The binder covers a mostly helical face of an anti-sigma factor antagonist from Pseudomonadota. One long helix runs along this face, and beside it lies a shorter helical stretch that leads into a loop near the C-terminus. The surface mixes aliphatic side chains with small polar residues and charges of both signs.

Target sequence: MNVKLTFKREDRDNQAVLLRVKGDVTIHTSPRLREELKPLFSASMKEVHVALDDVGFMDSSGIATLVEGLQWARMTGGHFVLSGLSENVRDVFELAKLDTVFDIEDSTA

The starting binder is a 75-residue helical miniprotein: QNKEELEELFFELLNNPDAFVDFAFEIARSYKSKELRILALKIYFEVGEAADNPELREEYRSRFEKRLKEIENEQ

A model of the two together, with the target as the first chain:
Amino acid sequence: MNVKLTFKREDRDNQAVLLRVKGDVTIHTSPRLREELKPLFSASMKEVHVALDDVGFMDSSGIATLVEGLQWARMTGGHFVLSGLSENVRDVFELAKLDTVFDIEDSTA
Amino acid sequence: QNKEELEELFFELLNNPDAFVDFAFEIARSYKSKELRILALKIYFEVGEAADNPELREEYRSRFEKRLKEIENEQ
């Protein structure tokens, strides 16, 4: 049985969008993340923010999908921001030194 | 500041499979645990697989599989 990954998109003023992600991002679910993420990058979009507060686990496929997101942002000239990384997800980012590449914000309490 | 420079370097490496694989392998080898070395390399492998250029994807796969076997064959 595949674990469902769910999303909530919140459009913002100033050509920004927030995508809230809930669940585990794995090789089985990361295609869904890619499907939701790719359309957010357009020439008019200035910021794409992915909130990961409810993501408890992410494997290498999830990380690669987020790097794709950063590539799309670079191609459109937009800003790509991540927030709410759990301890487990942050550990995976740091293992590959990707914490130095992404703009990562902490969750507010 | 330095984050923009690191981002630029990272994506320059992605467009050069030999350089990217060497970079990834160097990072992976910095870890004492064989399991961590393998995991780090697999993260970079998946990044290369996700590249938008299909021609580079096969080059990434071939090079990463070779490096992964090298780590797996270590003591």

All structures and effects on binding described here come from prediction, and none from a laboratory test. Each variant is built on the best design so far, which I call the baseline. Edits always refer to binder residues.

The first variant is D52->E, in a binder loop. The starting design has no reliable placement on the target, so I cannot say what D52 touches. The edit has a neutral predicted influence on binding. It keeps the charge and adds a methylene, the placement remains uncertain, and the baseline stays as it is.

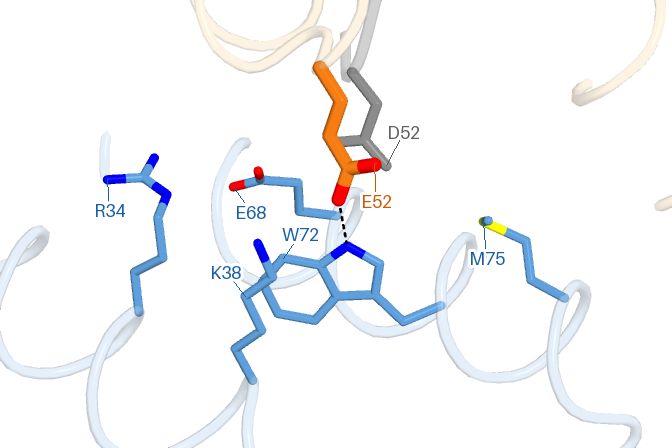
D52->E near target R34, E68 and W72, with the old side chain in gray, the new one in orange and target residues in blue. The close-ups each come from a single predicted structure, whose polar contacts are dashed; the text follows the consensus of the predictions, so the two can differ.

Next is E46->H, in the binder's third helix, again with no trustworthy contacts to start from. Relative to the baseline, predicted binding deteriorates. An imidazole replaces the carboxylate, but the complex is still too uncertain to explain the loss, and the edit is dropped.

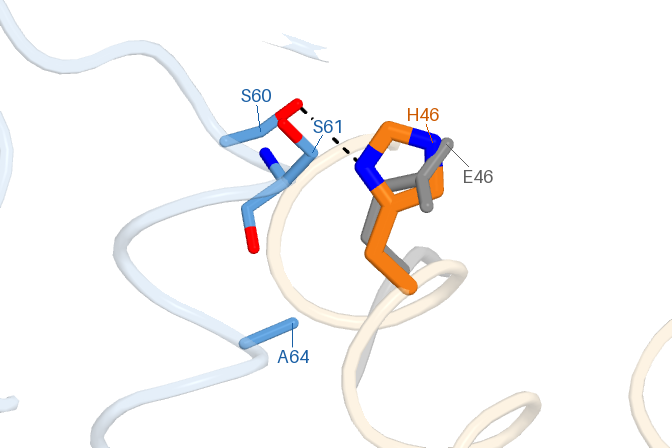
E46->H with target S60, S61 and A64.

F11->I + E46->L puts branched aliphatic side chains into the first and third helices, at positions whose partners are still undefined. The bottom line is poorer predicted binding. No dependable arrangement emerges, so I cannot divide the blame, and neither edit is kept.

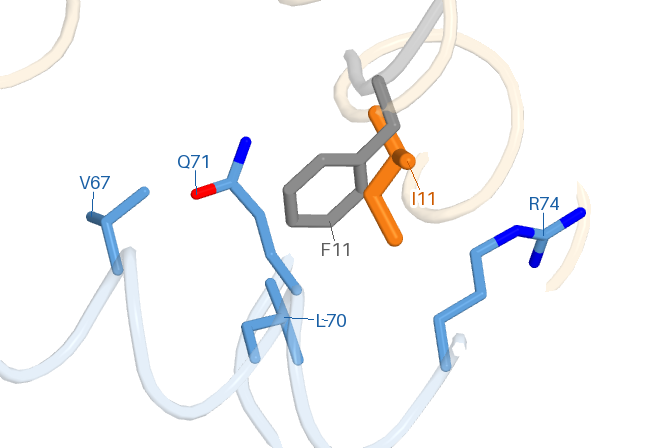
F11->I with target V67, L70, Q71 and R74.

E7->R reverses a charge in the first helix, where the glutamate has no assignable partner. I'd call it a winner for predicted binding, and it enters the baseline. The binder now has a credible placement: R7 lies against target L70, donates a hydrogen bond to the V101 backbone and forms a salt bridge with D103. Arginine probably suits this spot because its aliphatic stem can cover a leucine while its tip reaches polar partners.

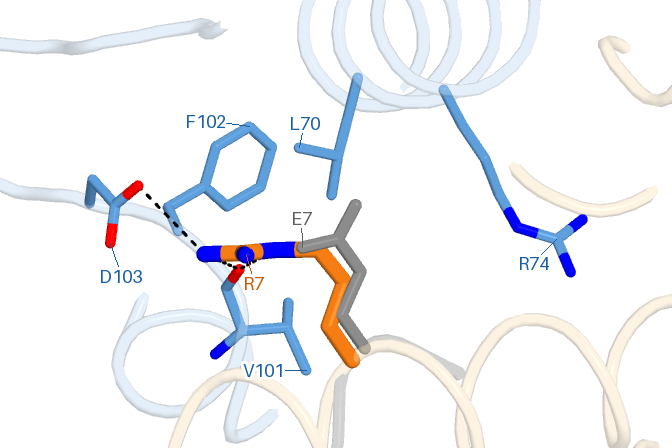
E7->R with target L70, V101 and D103.

A50->R lengthens a third-helix residue that rests against target E68. The edit is predicted to favor binding and is carried forward. R50 packs against A64 and E68, pairs with the E68 carboxylate, and hydrogen-bonds to T65 and the S61 backbone. An unfavorable approach between binder D52 and target E68 also disappears. The gain likely comes from giving this acidic, polar patch a long, positively charged donor.

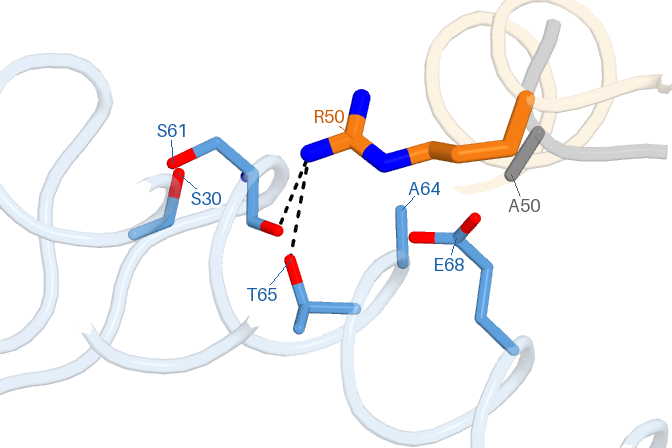
A50->R with target S61, A64, T65 and E68.

R7->N + E8->N replaces the arginine that engages target L70, V101 and D103, along with a glutamate paired with target R74. Against the baseline, predicted binding falls. Both asparagines hydrogen-bond to R74, but the salt bridges are gone, and binder K3 loses its packing against V101 and F102. Short, neutral amides seem a poor substitute for these charged side chains, though their separate costs are unknown. The pair is discarded.

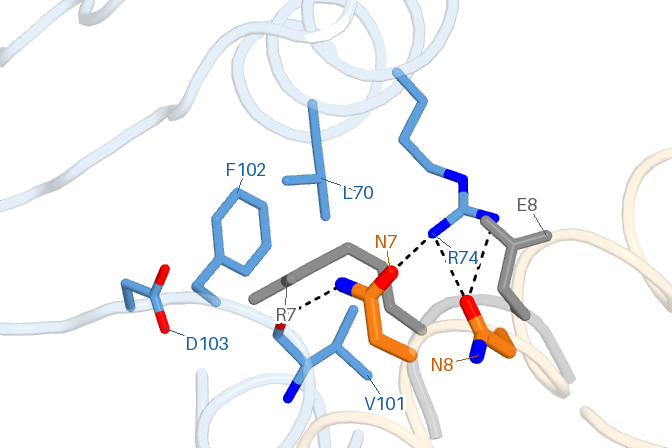
R7->N + E8->N with target L70, R74, V101 and D103.

In K3->R + R50->Y, the first-helix lysine starts out lying along target T100, V101 and F102, bonded to the F102 backbone, while R50 holds its network around E68. The net result is weaker predicted binding, and neither edit stays. R3 finds the D99 and F102 backbones and a salt bridge with D103. Y50 still covers A64 and E68 but loses the hydrogen bonds and charge pairing, and binder L14 leaves target Q71. I suspect the tyrosine, but cannot isolate it.

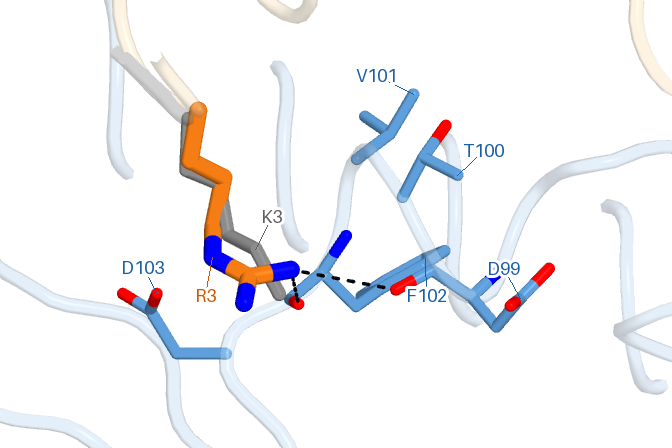
K3->R with target D99, V101, F102 and D103.

K42->E + V47->I alters the third helix, where K42 only grazes target S60 and V47 sits against A64 and V67. I'd count this as a predicted gain, and both edits join the baseline. E42 remains marginal and I47 keeps the valine's partners, while binder K3 loses some packing against V101. Isoleucine may fill the hydrophobic site more snugly, or the charge reversal may help; the contacts do not settle it.

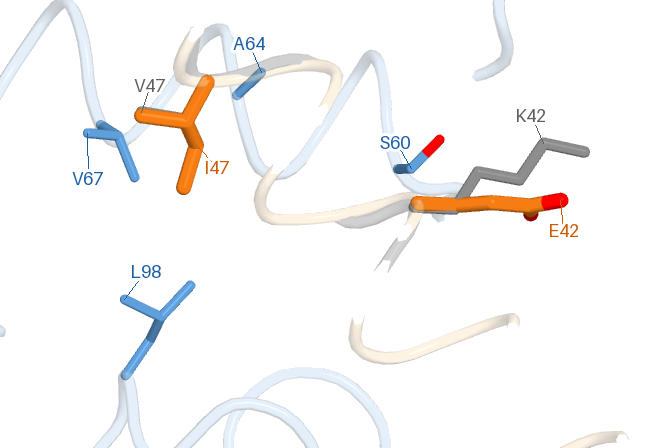
K42->E + V47->I with target S60, A64 and V67.

E46->A + E49->M removes neighboring acids from the same helix. E46 touches target S60, whereas E49 has no persistent partner. Together the edits favor binding in the model, and both are kept. A46 still touches S60, M49 makes no lasting contact, and binder I27 moves off target A96. A small residue at 46 would fit the earlier setbacks with histidine and leucine, but those lacked a reliable placement, and M49 may contribute here.

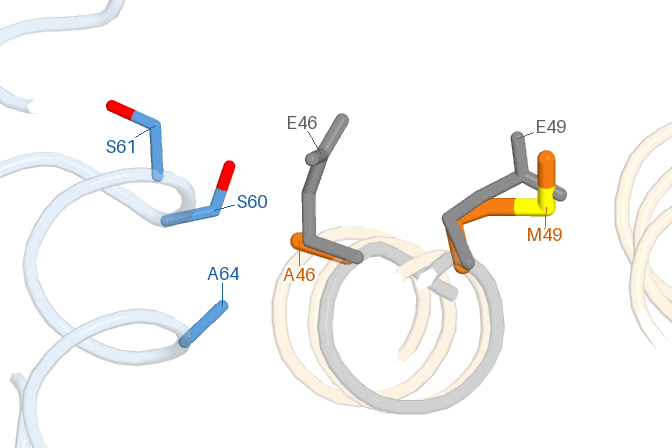
E46->A + E49->M with target S60, S61 and A64.

I47->F puts an aromatic ring where isoleucine meets target A64 and V67. Compared with the baseline, predicted binding deteriorates sharply, so isoleucine stays. F47 keeps those partners and extends to E68 and Q71, and binder I27 returns to A96. Touching more of the target is evidently no guarantee of a better fit: the ring is probably too bulky to let the helices settle together.

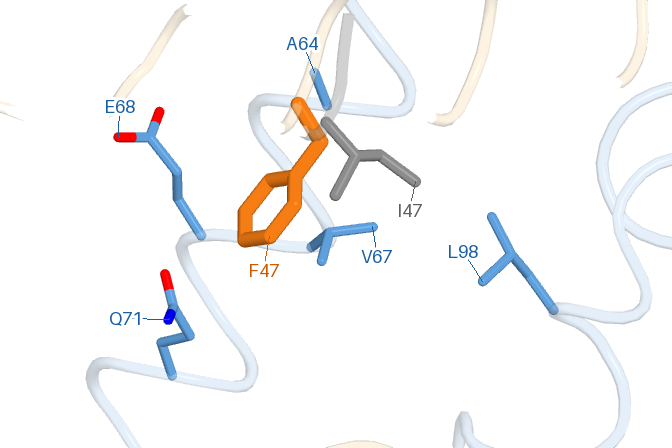
I47->F with target A64, V67, E68 and Q71.

A40->V enlarges a third-helix residue that just brushes target L95. The upshot is that predicted binding is essentially unaffected. V40 now packs against L95, while binder I27 picks up A96 and I47 picks up L98. The site seems to tolerate the extra volume without rewarding it, and the baseline retains alanine.

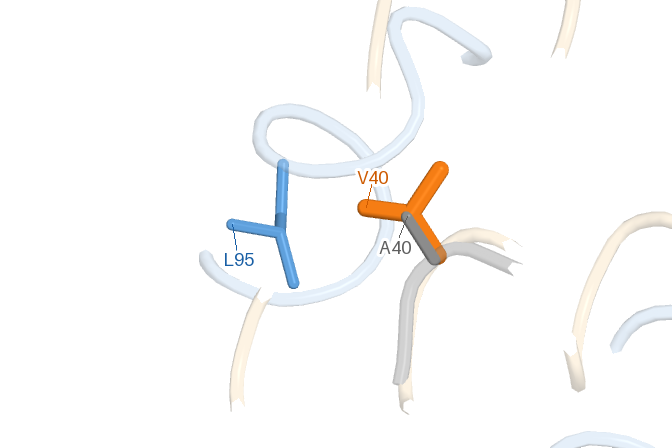
A40->V with target L95.

F11->E + A40->V combines that same edit beside target L95 with replacement of a phenylalanine spread across L70, Q71 and R74. I'd call the pair a loser for predicted binding, and it is set aside. E11 forms a salt bridge with R74 but abandons L70 and Q71. Binder E8 loses its own bridge to R74, and K3 its packing against F102. Since the valine was neutral alone, the glutamate is the likely cause: it gives up hydrophobic cover merely to take over an existing charge pair.

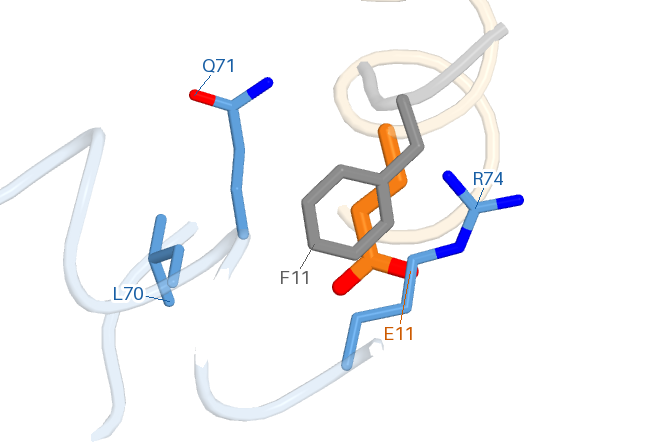
F11->E with target L70, Q71 and R74.

L6->M + Y44->L changes a first-helix leucine at the fringe of target T100 and V101, and a third-helix tyrosine that both contacts A96 and hydrogen-bonds to its backbone. The combination strongly disfavors predicted binding and is rejected. M6 stays peripheral, and L44 still touches A96 but has no hydroxyl to offer. Binder I47 gains contact with L98. The lost hydrogen bond is the most plausible explanation, although the methionine is not tested alone.

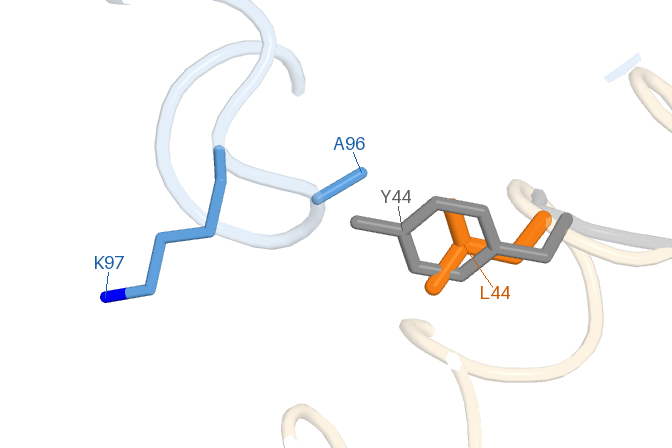
Y44->L with target A96 and K97.

R50->E reverses the charge of the arginine that engages target S61, A64, T65 and E68, and that also lies close to the positive R34. Predicted binding drops far below the baseline, so arginine remains. E50 still packs against A64 and E68 and finds the T65 backbone, but it now sets a carboxylate beside that of E68. Pairing with E68 appears to matter much more than avoiding R34.

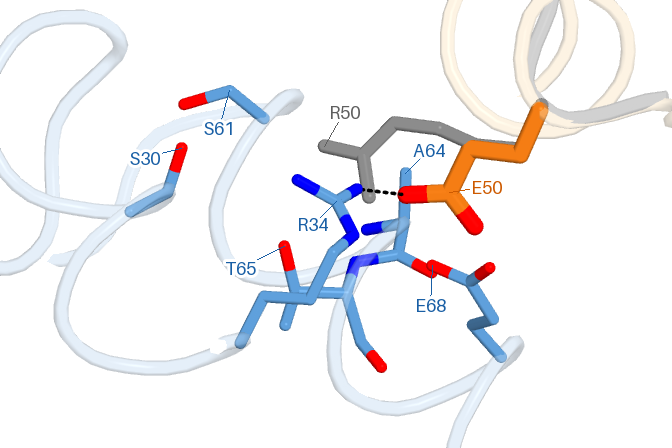
R50->E with target R34, A64, T65 and E68.

K3->E + R50->A removes the same arginine together with the lysine, which by now bonds to the target's D99 and F102 backbones and lies along T100 through F102. The verdict is much poorer predicted binding, and both edits are dropped. E3 loses that hold and faces the like charge of D103, while binder R7 loses its bridge to D103. A50 merely touches E68. Returning to alanine undoes an earlier gain, and the acid at position 3 probably adds to the damage.

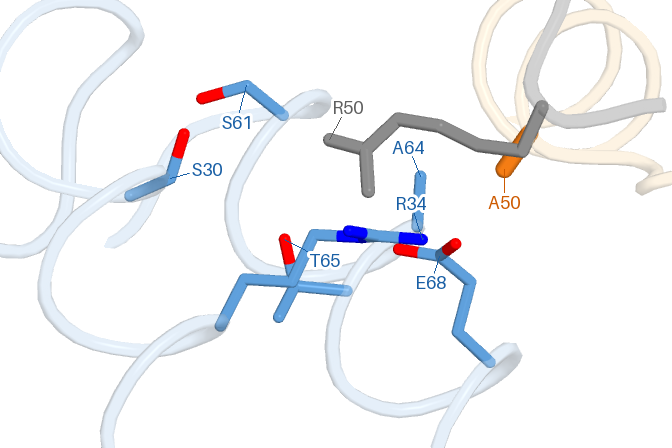
R50->A with target S61, A64, T65 and E68.

E42->H revisits the residue that skims target S60. I'd call it neutral for predicted binding, and glutamate stays. H42 makes equally little contact, although binder F10 gains packing against L70. This edge position seems fairly indifferent to its side chain, which hints that isoleucine supplied the earlier gain from K42->E + V47->I without proving it.

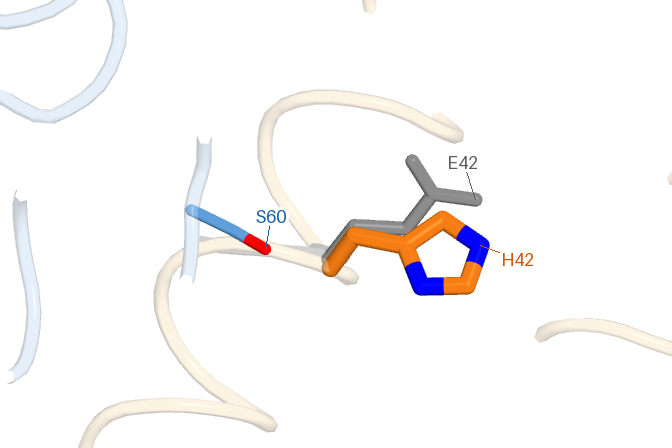
E42->H with target S60.

L6->W + I47->L enlarges the leucine on the margin of target T100 and V101, and moves the branch point of the residue against A64 and V67. These edits heavily disfavor binding in the prediction and are not kept. W6 packs against K97, T100 and V101 and hydrogen-bonds to T100 and the K97 backbone, while binder K3 loses packing against F102. L47 keeps the same partners. The contacts do not account for so large a loss; the indole may crowd the interface, or leucine may be the wrong shape.

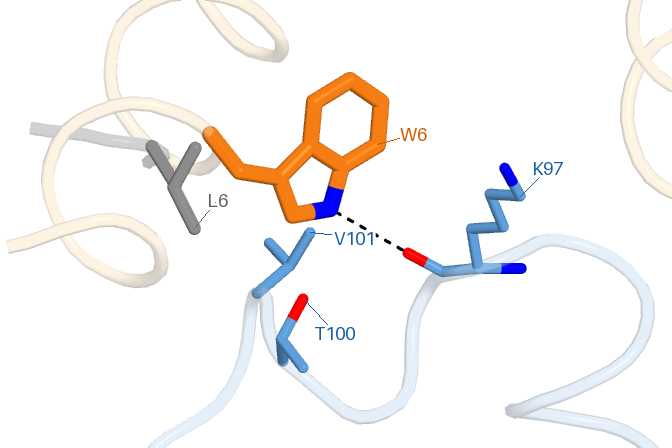
L6->W with target K97, T100 and V101.

K3->P + I47->T replaces the lysine running along target D99 through F102 and the isoleucine on A64 and V67. Relative to the baseline, predicted binding worsens greatly, and the pair is discarded. P3 has no lasting contact, and T47 retains only V67. Proline lacks the lysine's reach and its hydrogen-bond donor, while threonine brings a hydroxyl to a hydrophobic site. Either could be costly.

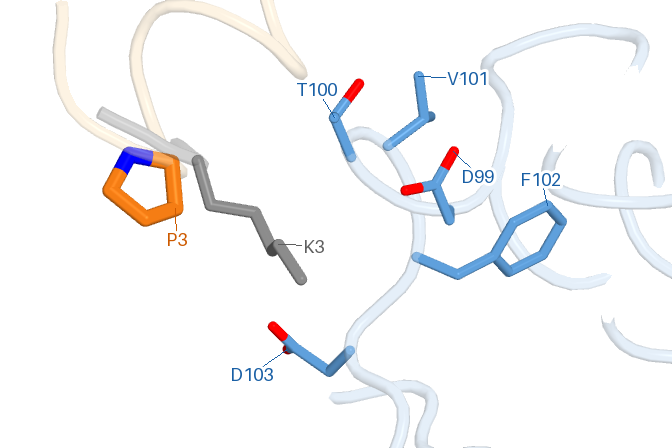
K3->P with target D99, T100, V101 and F102.

R7->Y offers a ring in place of the arginine that spans target L70, the V101 backbone and D103. The bottom line is poorer predicted binding, so arginine stays. Y7 packs against L70 and R74 but makes neither the backbone bond nor the salt bridge, and binder K3 slips off T100 and F102. Covering L70 is apparently insufficient; of the residues tried here, only arginine supplies the positive charge that D103 can pair with.

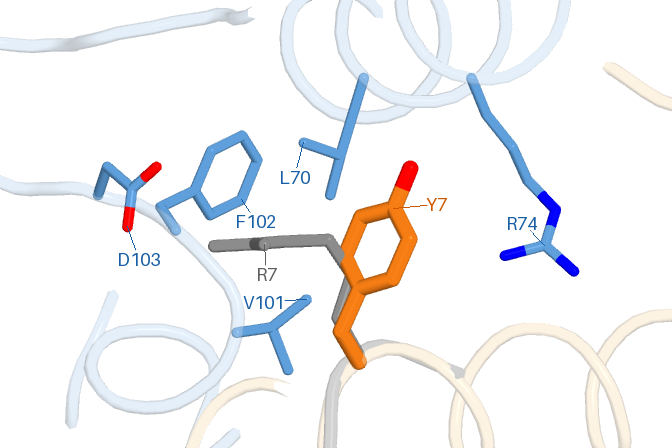
R7->Y with target L70, R74, V101 and D103.

The best design overall carries E7->R + K42->E + E46->A + V47->I + E49->M + A50->R. It has a confidently modelled interface and far better predicted binding than the starting design.

Final sequence: QNKEELRELFFELLNNPDAFVDFAFEIARSYKSKELRILALEIYFAIGMRADNPELREEYRSRFEKRLKEIENEQ

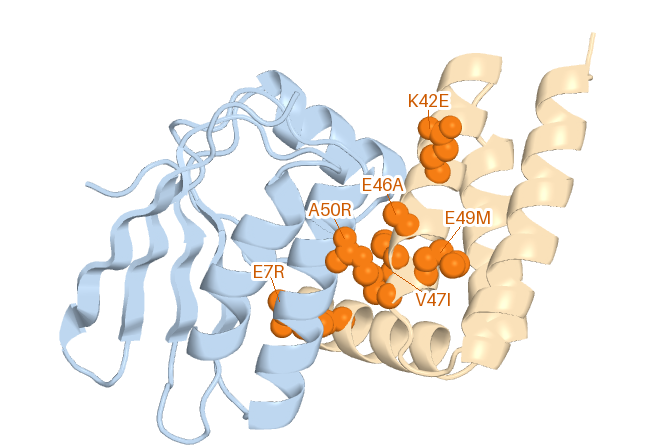
The final complex, with the target in pale blue, the binder in pale orange and side chains that differ from the start as orange spheres.

The predictions favor a hydrophobic center flanked by long, positively charged side chains. The best-supported are binder R7, which reaches across target L70 to the V101 backbone and D103, and R50, which pairs with target E68 and bonds to S61 and T65. Binder K3 adds backbone hydrogen bonds at target D99 and F102, and E8 answers the charge of R74, though neither is tested alone.

In the center, the predictions favor a medium, beta-branched hydrophobe at binder position 47, against target A64 and V67, and phenylalanine at 11, over L70, Q71 and R74. Tyrosine at 44 appears useful for reaching the target's A96 backbone, and alanine suits position 46 beside S60, with the caveat that it arrives together with M49. The remaining packing is modelled but never varied: binder F10 meets V67, L98 and V101; I43 meets I63, V92 and A96; Y31, L36 and L39 gather around L95; and L14 and I27 touch Q71 and K97, respectively.

Binder positions 40 and 42 tolerate the single edits tried. The predictions argue against acids facing target E68 or D103, aromatic bulk at binder position 47, and trading a salt bridge or backbone hydrogen bond for packing alone.